Designing a minibinder against quinol monooxygenase YgiN

The target is quinol monooxygenase YgiN from Allokutzneria.

Target sequence: MILEVAEILVQPGEEEEFEAAYRVAVTHLLGSAGCHSARLTRGVENPSRFVLFVEWESVQAHTEGFRNSPAFTRWREGIGRFLVGTPRVEHFVPAGE

Starting binder sequence: NKSLEEARELLREMEEALDAVVERARRRLPEDVVLKAEQQAAALKEYGRAVVAAALRARGDESAMSERVRARLREIRREWREFRRRYEELLQQ

The predicted pose of the binder on its target:
């Protein structure tokens, strides 16, 4: 299991619409092969900063499978207009409880 | 405002259609499939309401609001058609 951690900066004032758009768009992410879960979090210190946690079967399921699929196109269409800059994406393996 | 009235009418029609599909799913499909359909329908309704709320906050910039509302309506219609196709196919099996 691989955990994707994506920092997403959202245009100030559009956070609520982004959250609603995410709930529609996330069906495309969750439908992608090798995606096991997705959880969106919103910053307490900066409410325009979101962190998305996605469980993947492998890094390649995310970076090669999803990124090259029609699902990614739908995902980007659903959320892309809200973004400030490009999301910062990192991958982690479990290291403890 | 004509754009806002169009958005409200589309949303009303979509919500009725979504409810009808979900109700048919409840009668004929497994519970886990129905739960997913309910969640997806709820997400579409919430997004439609967020579009209207955003349009109300942008009052006074009618041209830009009209273009933004139309783009959101096209996206919502696309997602609704995909939802309908998916569950109508399941209901026909």
């Amino acid at each position: 299991m691989i955990l994707e951690v994506a920092e997403i900066l959202v245009q100030p004032g559009e956070e609520e619409e982004f959250e609603a758009a995410y709930r529609v768009a996330v069906t495309h992410l969750l439908g992608s092969a090798g995606c096991h879960s997705a959880r969106l979090t919103r910053g307490v210190e900066n409410p325009s900063r979101f962190v998305l946690f996605v469980e993947w079967e492998s890094v390649q399921a995310h970076t090669e499978g999803f990124r090259n699929s029609p699902a990614f196109t739908r995902w980007r269409e659903g959320i892309g207009r809200f973004l400030v800059g490009t999301p910062r994406v990192e991958h982690f393996v479990p290291a403890g409880e | 405002n004509k754009s806002l009235e169009e958005a409200r009418e589309l949303l009303r029609e979509m919500e009725e259609a979504l409810d009808a599909v979900v109700e048919r799913a409840r009668r004929r499909l497994p519970e886990d499939v129905v739960l997913k359909a309910e969640q997806q329908a709820a997400a579409l309704k919430e997004y439609g309401r967020a579009v209207v709320a955003a349009a109300l906050r942008a009052r006074g910039d009618e041209s830009a609001m009209s273009e933004r509302v139309r783009a959101r309506l096209r996206e919502i219609r696309r997602e609704w058609r995909e939802f309908r196709r998916r569950y109508e196919e399941l209901l026909q099996q």

All structures and binding outcomes here are computed predictions, not measurements.

The starting binder is the first template, the best design so far against which a variant is judged. In its helix 3, Arg68 forms a salt bridge with target Glu14, while Arg72 pairs with target Glu17 and lies against the like-charged Arg81. How does asparagine in place of Arg68, with lysine in place of Arg72, alter the interaction?

Result: The predicted interaction is greatly enhanced, and this variant becomes the template. Asn68 only grazes target Arg81, which binder Ala71 now contacts. Lys72 keeps the Glu17 bridge and reaches target Phe82. Less positive charge beside Arg81 may help, though neither replacement is tested alone.

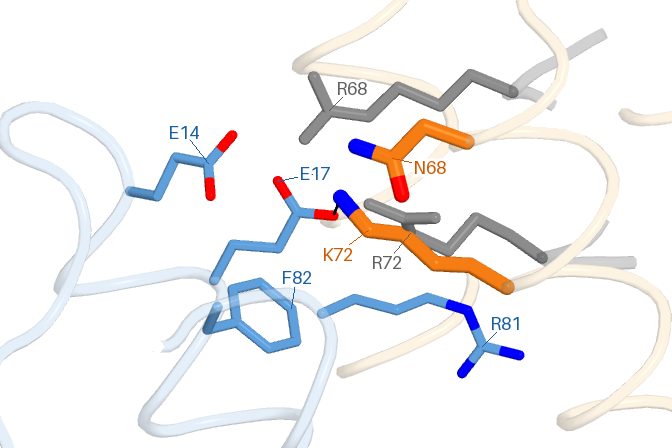
Lys72 and Asn68 near target Glu14, Glu17, Arg81 and Phe82, with old side chains gray, new ones orange and target residues blue. These views use one predicted model apiece and draw its polar contacts as dashes; only those that persist from model to model count as bonds in the text.

Binder Glu75, also in helix 3, touches target Glu77 and pairs with Arg81. With arginine in place of Glu75 and serine in place of the lightly engaged Asn68, does the binder hold on more or less avidly?

Result: Far less avidly, by prediction, with no reliable placement on the target. Reversing a charge beside target Arg81 could cause repulsion, although the serine may contribute.

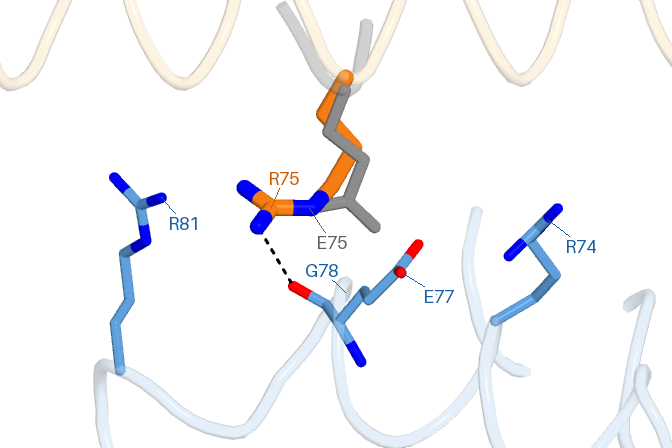
Arginine in place of Glu75, near target Arg74, Glu77 and Arg81.

What follows for engagement from tyrosine in place of that same Glu75 and glutamine in place of Lys72, the partner of target Glu17 and Phe82?

Result: Probably stronger engagement, and this becomes the template. Tyr75 hydrogen-bonds to the backbone of target Arg74 and rests against Glu77 and Gly78, while Gln72 leans on Arg81. Binder Arg57 now pairs with target Glu17, and binder Glu79 with target Arg74. Glycine's lack of a side chain may let the ring lie close to the target helix, but the gain belongs to both replacements together.

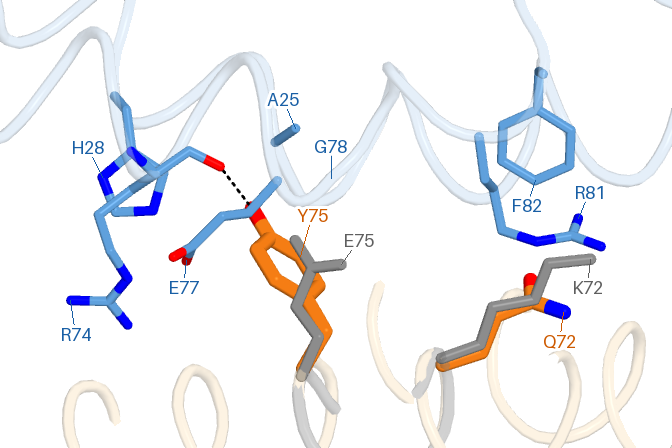
Tyr75 and Gln72 near target Arg74, Glu77, Gly78, Arg81 and Phe82.

Binder Gln40, in helix 2, brushes target Thr27. Binder Glu79, in helix 3, touches target Val24, hydrogen-bonds to His28 and pairs with Arg74. Is binding preserved with serine in place of Gln40 and asparagine in place of Glu79?

Result: Yes, predicted binding is essentially preserved, and the template stays. Ser40 still skims Thr27. Asn79 keeps the Val24 contact and His28 hydrogen bond, suggesting that the lost salt bridge is dispensable.

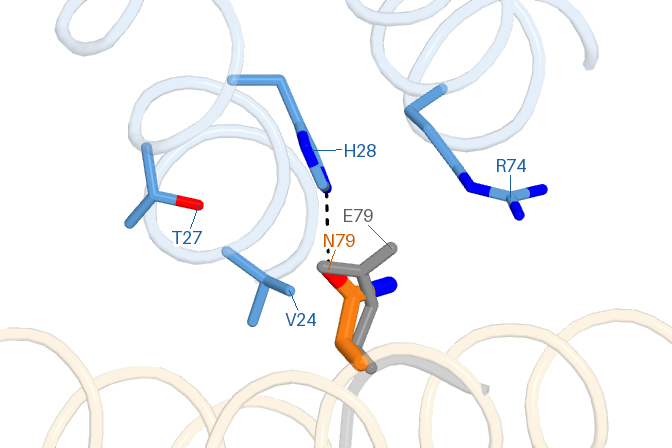
Asparagine in place of Glu79, near target Val24, His28 and Arg74.

Binder Tyr47, in helix 2, covers target Ala20, Ala21 and Val24. How is the interaction altered by isoleucine in place of Tyr47 and tyrosine in place of Gln72, which lies against target Arg81?

Result: The predicted interaction is greatly diminished, and the arrangement is uncertain. Isoleucine may cover this hydrophobic patch less well than a broad ring, or Tyr72 may crowd Arg81.

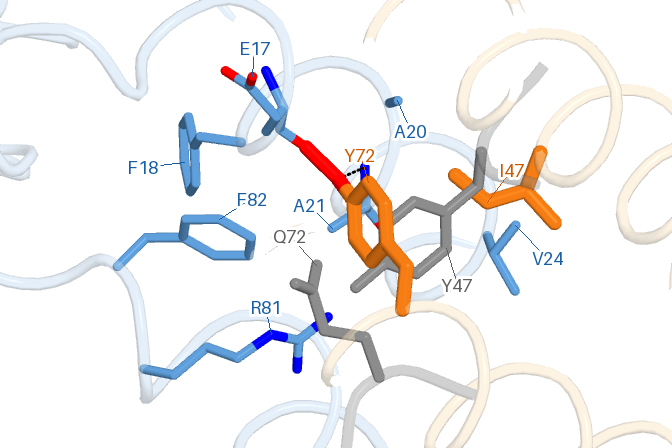
Tyr72 and Ile47 near target Ala20, Ala21, Val24 and Arg81.

Binder Arg78, in helix 3, pairs with target Glu77 and lies along Arg74 despite their like charges. Is binding more or less avid with glutamine in place of Arg78 and aspartate in place of Glu79, the partner of target Val24, His28 and Arg74?

Result: Much less avid, as modelled, with no dependable binding mode. Glutamine cannot form the Glu77 salt bridge, and aspartate holds its charge closer to the backbone than glutamate does. Either could be responsible.

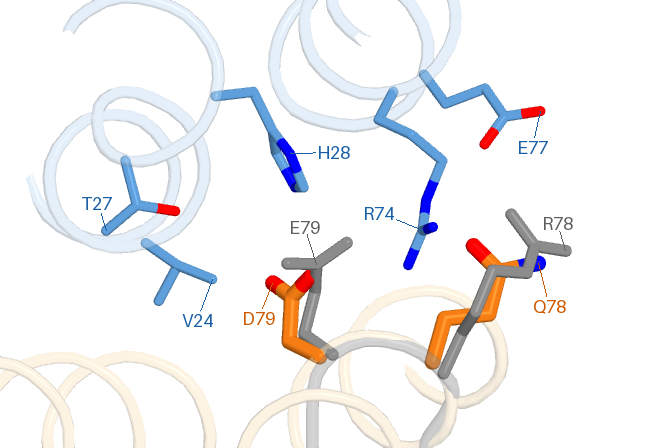
Asp79 and Gln78 overlaid on the template's pose, near target Val24, His28, Arg74 and Glu77.

What happens to engagement when aspartate in place of Glu79 comes instead with histidine in place of Tyr47, the ring over target Ala20, Ala21 and Val24?

Result: Probably far weaker engagement, without a trustworthy complex. The smaller, more polar histidine may suit that patch poorly, but Asp79 is also a recurring suspect.

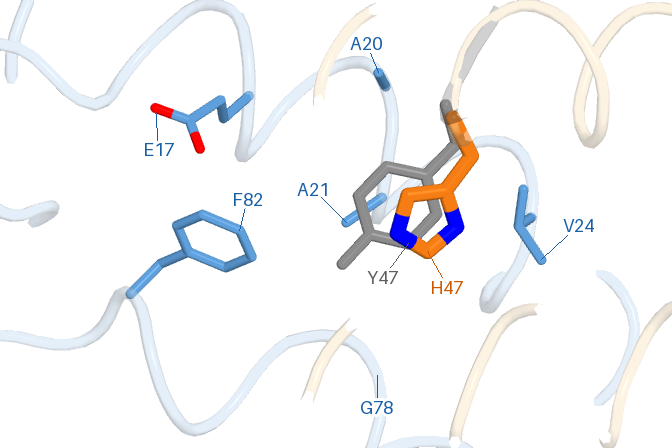
Histidine in place of Tyr47, overlaid on the template's pose near target Ala20, Ala21 and Val24.

Is binding preserved when isoleucine in place of Tyr47 is combined with glutamine in place of Asn68, which now rests against target Arg81?

Result: No, predicted binding falls sharply and the binder's position is unresolved. The other replacement is conservative, so suspicion of Ile47 grows: hydrophobicity alone may not suffice here.

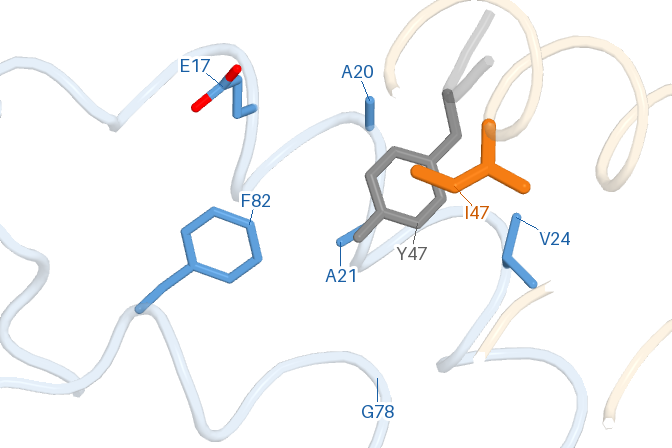
Isoleucine in place of Tyr47, near target Ala20, Ala21 and Val24.

How does the interaction change with arginine in place of Asn68, beside target Arg81, and asparagine in place of Glu79, beside target Val24, His28 and Arg74?

Result: The predicted interaction is enhanced, and this becomes the template. Arg68 forms salt bridges with target Glu14 and Glu17 and lies along Arg81, while binder Arg57 loses its Glu17 bridge. Asn79 keeps the Val24 contact and His28 hydrogen bond. Since Asn79 appeared earlier in a neutral variant, Arg68 is the likelier contributor. Its earlier removal accompanied a gain, so its value may depend on neighbors such as residue 72.

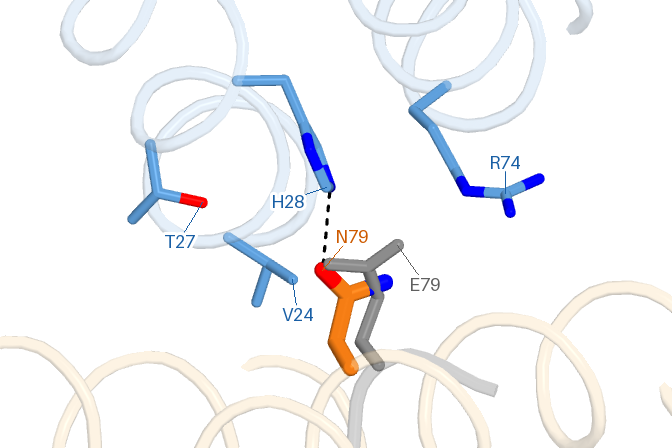
Asparagine in place of Glu79, near target Val24, Thr27, His28 and Arg74.

Binder Gln72 now hydrogen-bonds to target Glu17 as well as touching Arg81. Is binding more or less avid with asparagine in place of Gln72 and histidine in place of Asn79, the partner of target Val24 and His28?

Result: Less avid, by prediction. Asn72 hydrogen-bonds to Glu17 and Arg81, and His79 keeps its predecessor's contacts. Binder Ala43 loses target Val24 and binder Tyr75 stops lying against Arg74, but contacts are gained too, so the decline has no clear explanation.

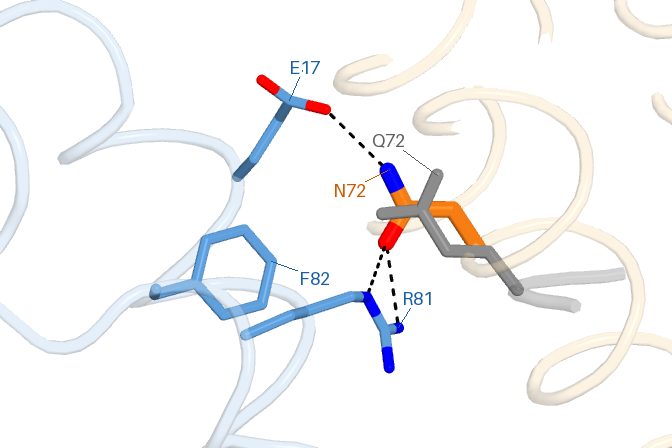
Asparagine in place of Gln72, near target Glu17, Arg81 and Phe82.

What should be expected from histidine in place of Arg68, which bridges target Glu14 and Glu17, together with leucine in place of Asn79, which hydrogen-bonds to target His28?

Result: Probably much weaker engagement, with no convincing docked arrangement. Histidine is shorter and mostly uncharged, and leucine's side chain cannot hydrogen-bond, so both sites may lose polar partners.

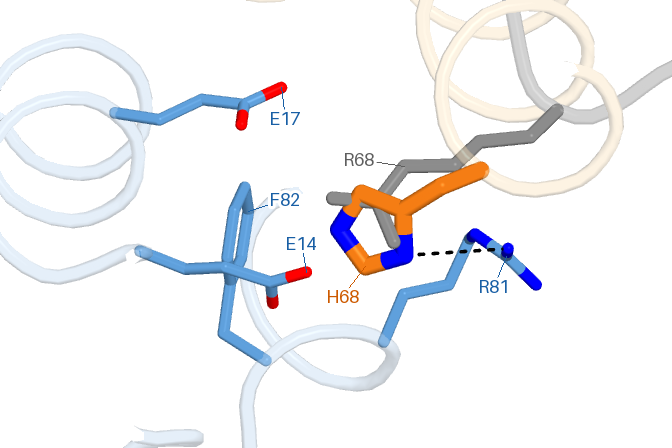
Histidine in place of Arg68, near target Glu14, Glu17 and Arg81.

In binder helix 2, Glu46 pairs with target Arg23, and Arg57 just reaches target Gly13. Is binding preserved with tryptophan in place of Glu46 and glutamate in place of Arg57?

Result: No, it is predicted to be greatly reduced, and the placement is doubtful. Tryptophan trades a salt bridge for bulk, while Glu57 may be repelled by target Glu14 and Glu17.

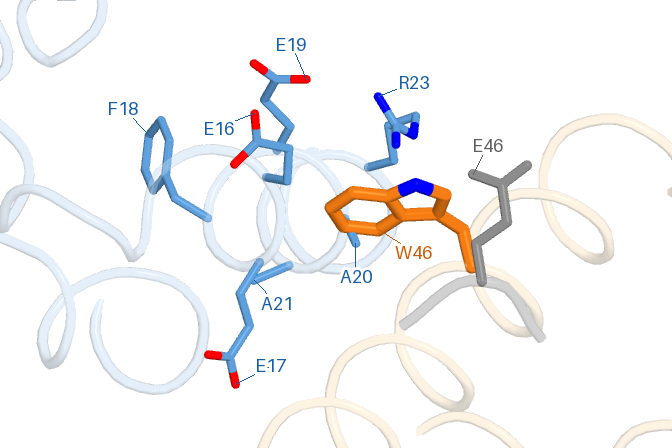
Tryptophan in place of Glu46, overlaid on the template's pose near target Glu19, Ala20 and Arg23.

How is the interaction altered if tryptophan in place of Glu46 comes with aspartate in place of Gln72, the hydrogen-bond partner of target Glu17?

Result: The modelled interaction is again greatly diminished, with no settled geometry. Asp72 would bring negative charge toward Glu17, so the shared tryptophan cannot take all the blame.

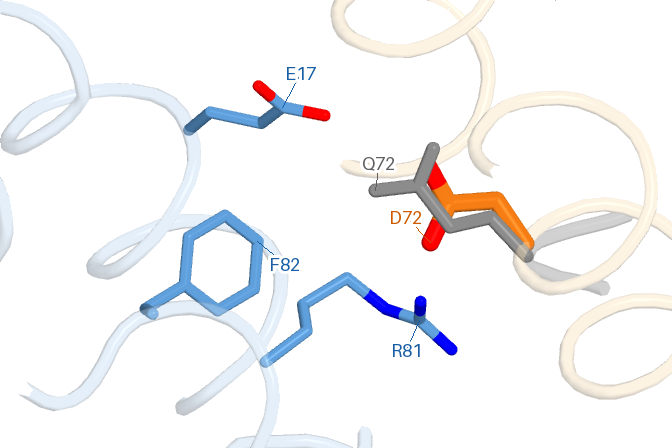
Aspartate in place of Gln72, overlaid on the template's pose near target Glu17, Arg81 and Phe82.

Is binding more or less avid with asparagine in place of Arg57, near target Gly13, and tyrosine in place of Arg78, beside target Arg74 and Glu77?

Result: Far less avid in the prediction, which cannot place the binder reliably. Arg57 makes little contact, so losing the bridge to Glu77 seems the likelier cause.

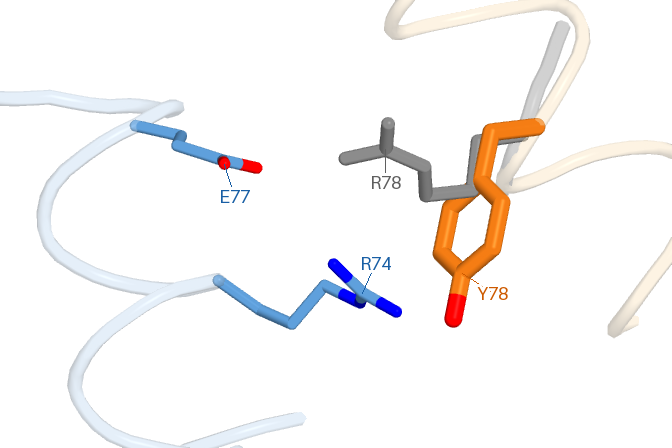
Tyrosine in place of Arg78, overlaid on the template's pose near target Arg74 and Glu77.

Binder Ala43, in helix 2, sits against target Arg23 and Val24. What follows from methionine in place of Ala43 and lysine in place of Gln72, the neighbor of target Glu17 and Arg81?

Result: Probably far weaker engagement. Met43 touches Arg23 but loses Val24. Lys72 pairs with Glu17 and touches Phe82, as it did before, while binder Arg68 loses its Glu17 bridge. Methionine may be too large here, or Lys72 may compete with Arg68.

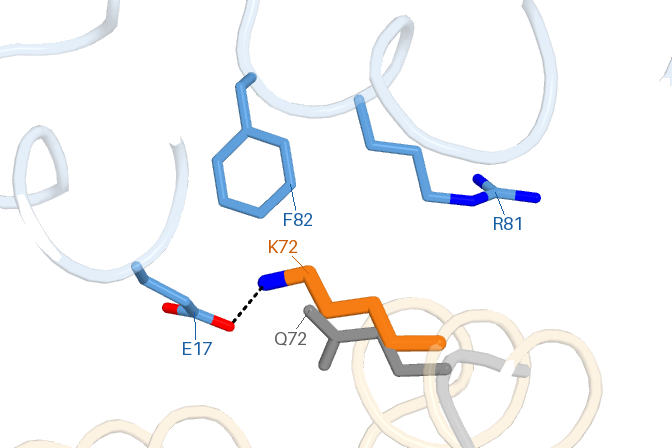
Lysine in place of Gln72, near target Glu17, Arg81 and Phe82.

Binder Tyr75 and Arg78 both lie against target Arg74 and Glu77, and the tyrosine also covers Gly78. Is binding preserved with histidine in place of Tyr75 and alanine in place of Arg78?

Result: No, predicted binding drops steeply, leaving no credible complex. Shrinking both side chains probably removes much of the grip on this target helix.

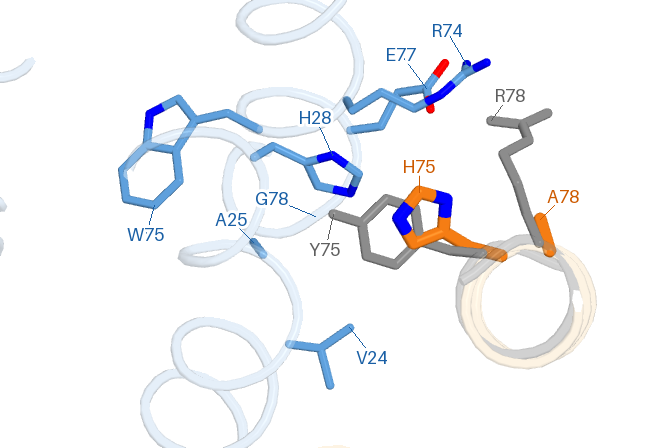
His75 and Ala78 overlaid on the template's pose, near target Arg74, Glu77 and Gly78.

In binder helix 2, Leu44 touches target Val24, and Ala50 brushes target Glu17 and Ala20. How does isoleucine in place of each alter the interaction?

Result: The predicted interaction is about unaltered, and the template stays. Ile44 keeps Val24 and Ile50 rests against Glu17, suggesting room for modest aliphatic changes.

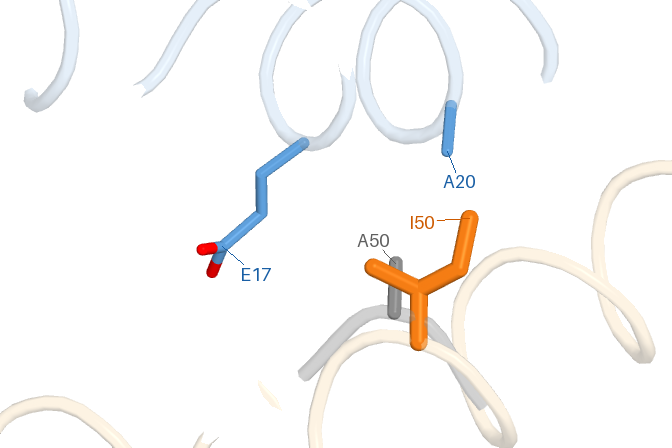
Isoleucine in place of Ala50, near target Glu17 and Ala20.

Is binding more or less avid with alanine in place of Tyr47, over target Ala20, Ala21 and Val24, and tyrosine in place of Ala50, near target Glu17 and Ala20?

Result: Much less avid, as computed, with the binder's position uncertain. Alanine probably leaves the hydrophobic patch uncovered, and a ring one helical turn away apparently cannot compensate.

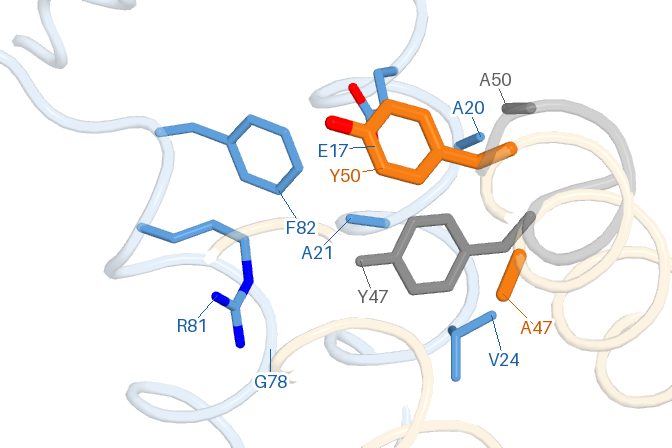
Ala47 and Tyr50 overlaid on the template's pose, near target Glu17, Ala20, Ala21 and Val24.

The best design overall carries glutamine in place of Arg72, tyrosine in place of Glu75 and asparagine in place of Glu79, with Arg68 restored. It is predicted to bind far better than the starting binder, through a confidently modelled interface.

Final binder sequence: NKSLEEARELLREMEEALDAVVERARRRLPEDVVLKAEQQAAALKEYGRAVVAAALRARGDESAMSERVRAQLRYIRRNWREFRRRYEELLQQ

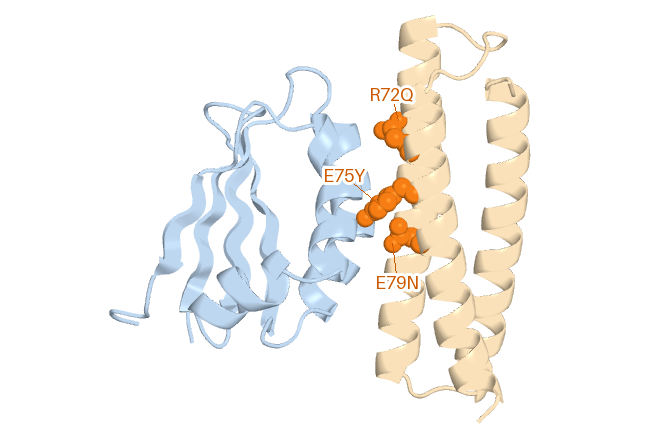
The final complex, with the target pale blue, the binder pale orange and side chains that differ from the start as orange spheres.

Because replacements came in pairs, preferences at single positions remain inferences. On binder helix 2, the predictions favor Tyr47 over target Ala20, Ala21 and Val24, a small Ala43 and an aliphatic residue 44 beside Val24, and an acidic Glu46 facing Arg23. On helix 3, they favor a long, basic Arg68 for target Glu14 and Glu17 with a neutral Gln72 beside it, an aromatic Tyr75 over Gly78, a basic Arg78 for Glu77, and a hydrogen-bonding residue such as Asn79 for His28. Positions 40, 44 and 50 appear to tolerate modest changes.

The predictions argue against replacing Tyr47 or Arg78, adding bulk at binder positions 43 or 46, and putting aspartate or leucine at 79. They also disfavor new acids facing target Glu14 and Glu17, and arginine at binder position 75, beside target Arg81.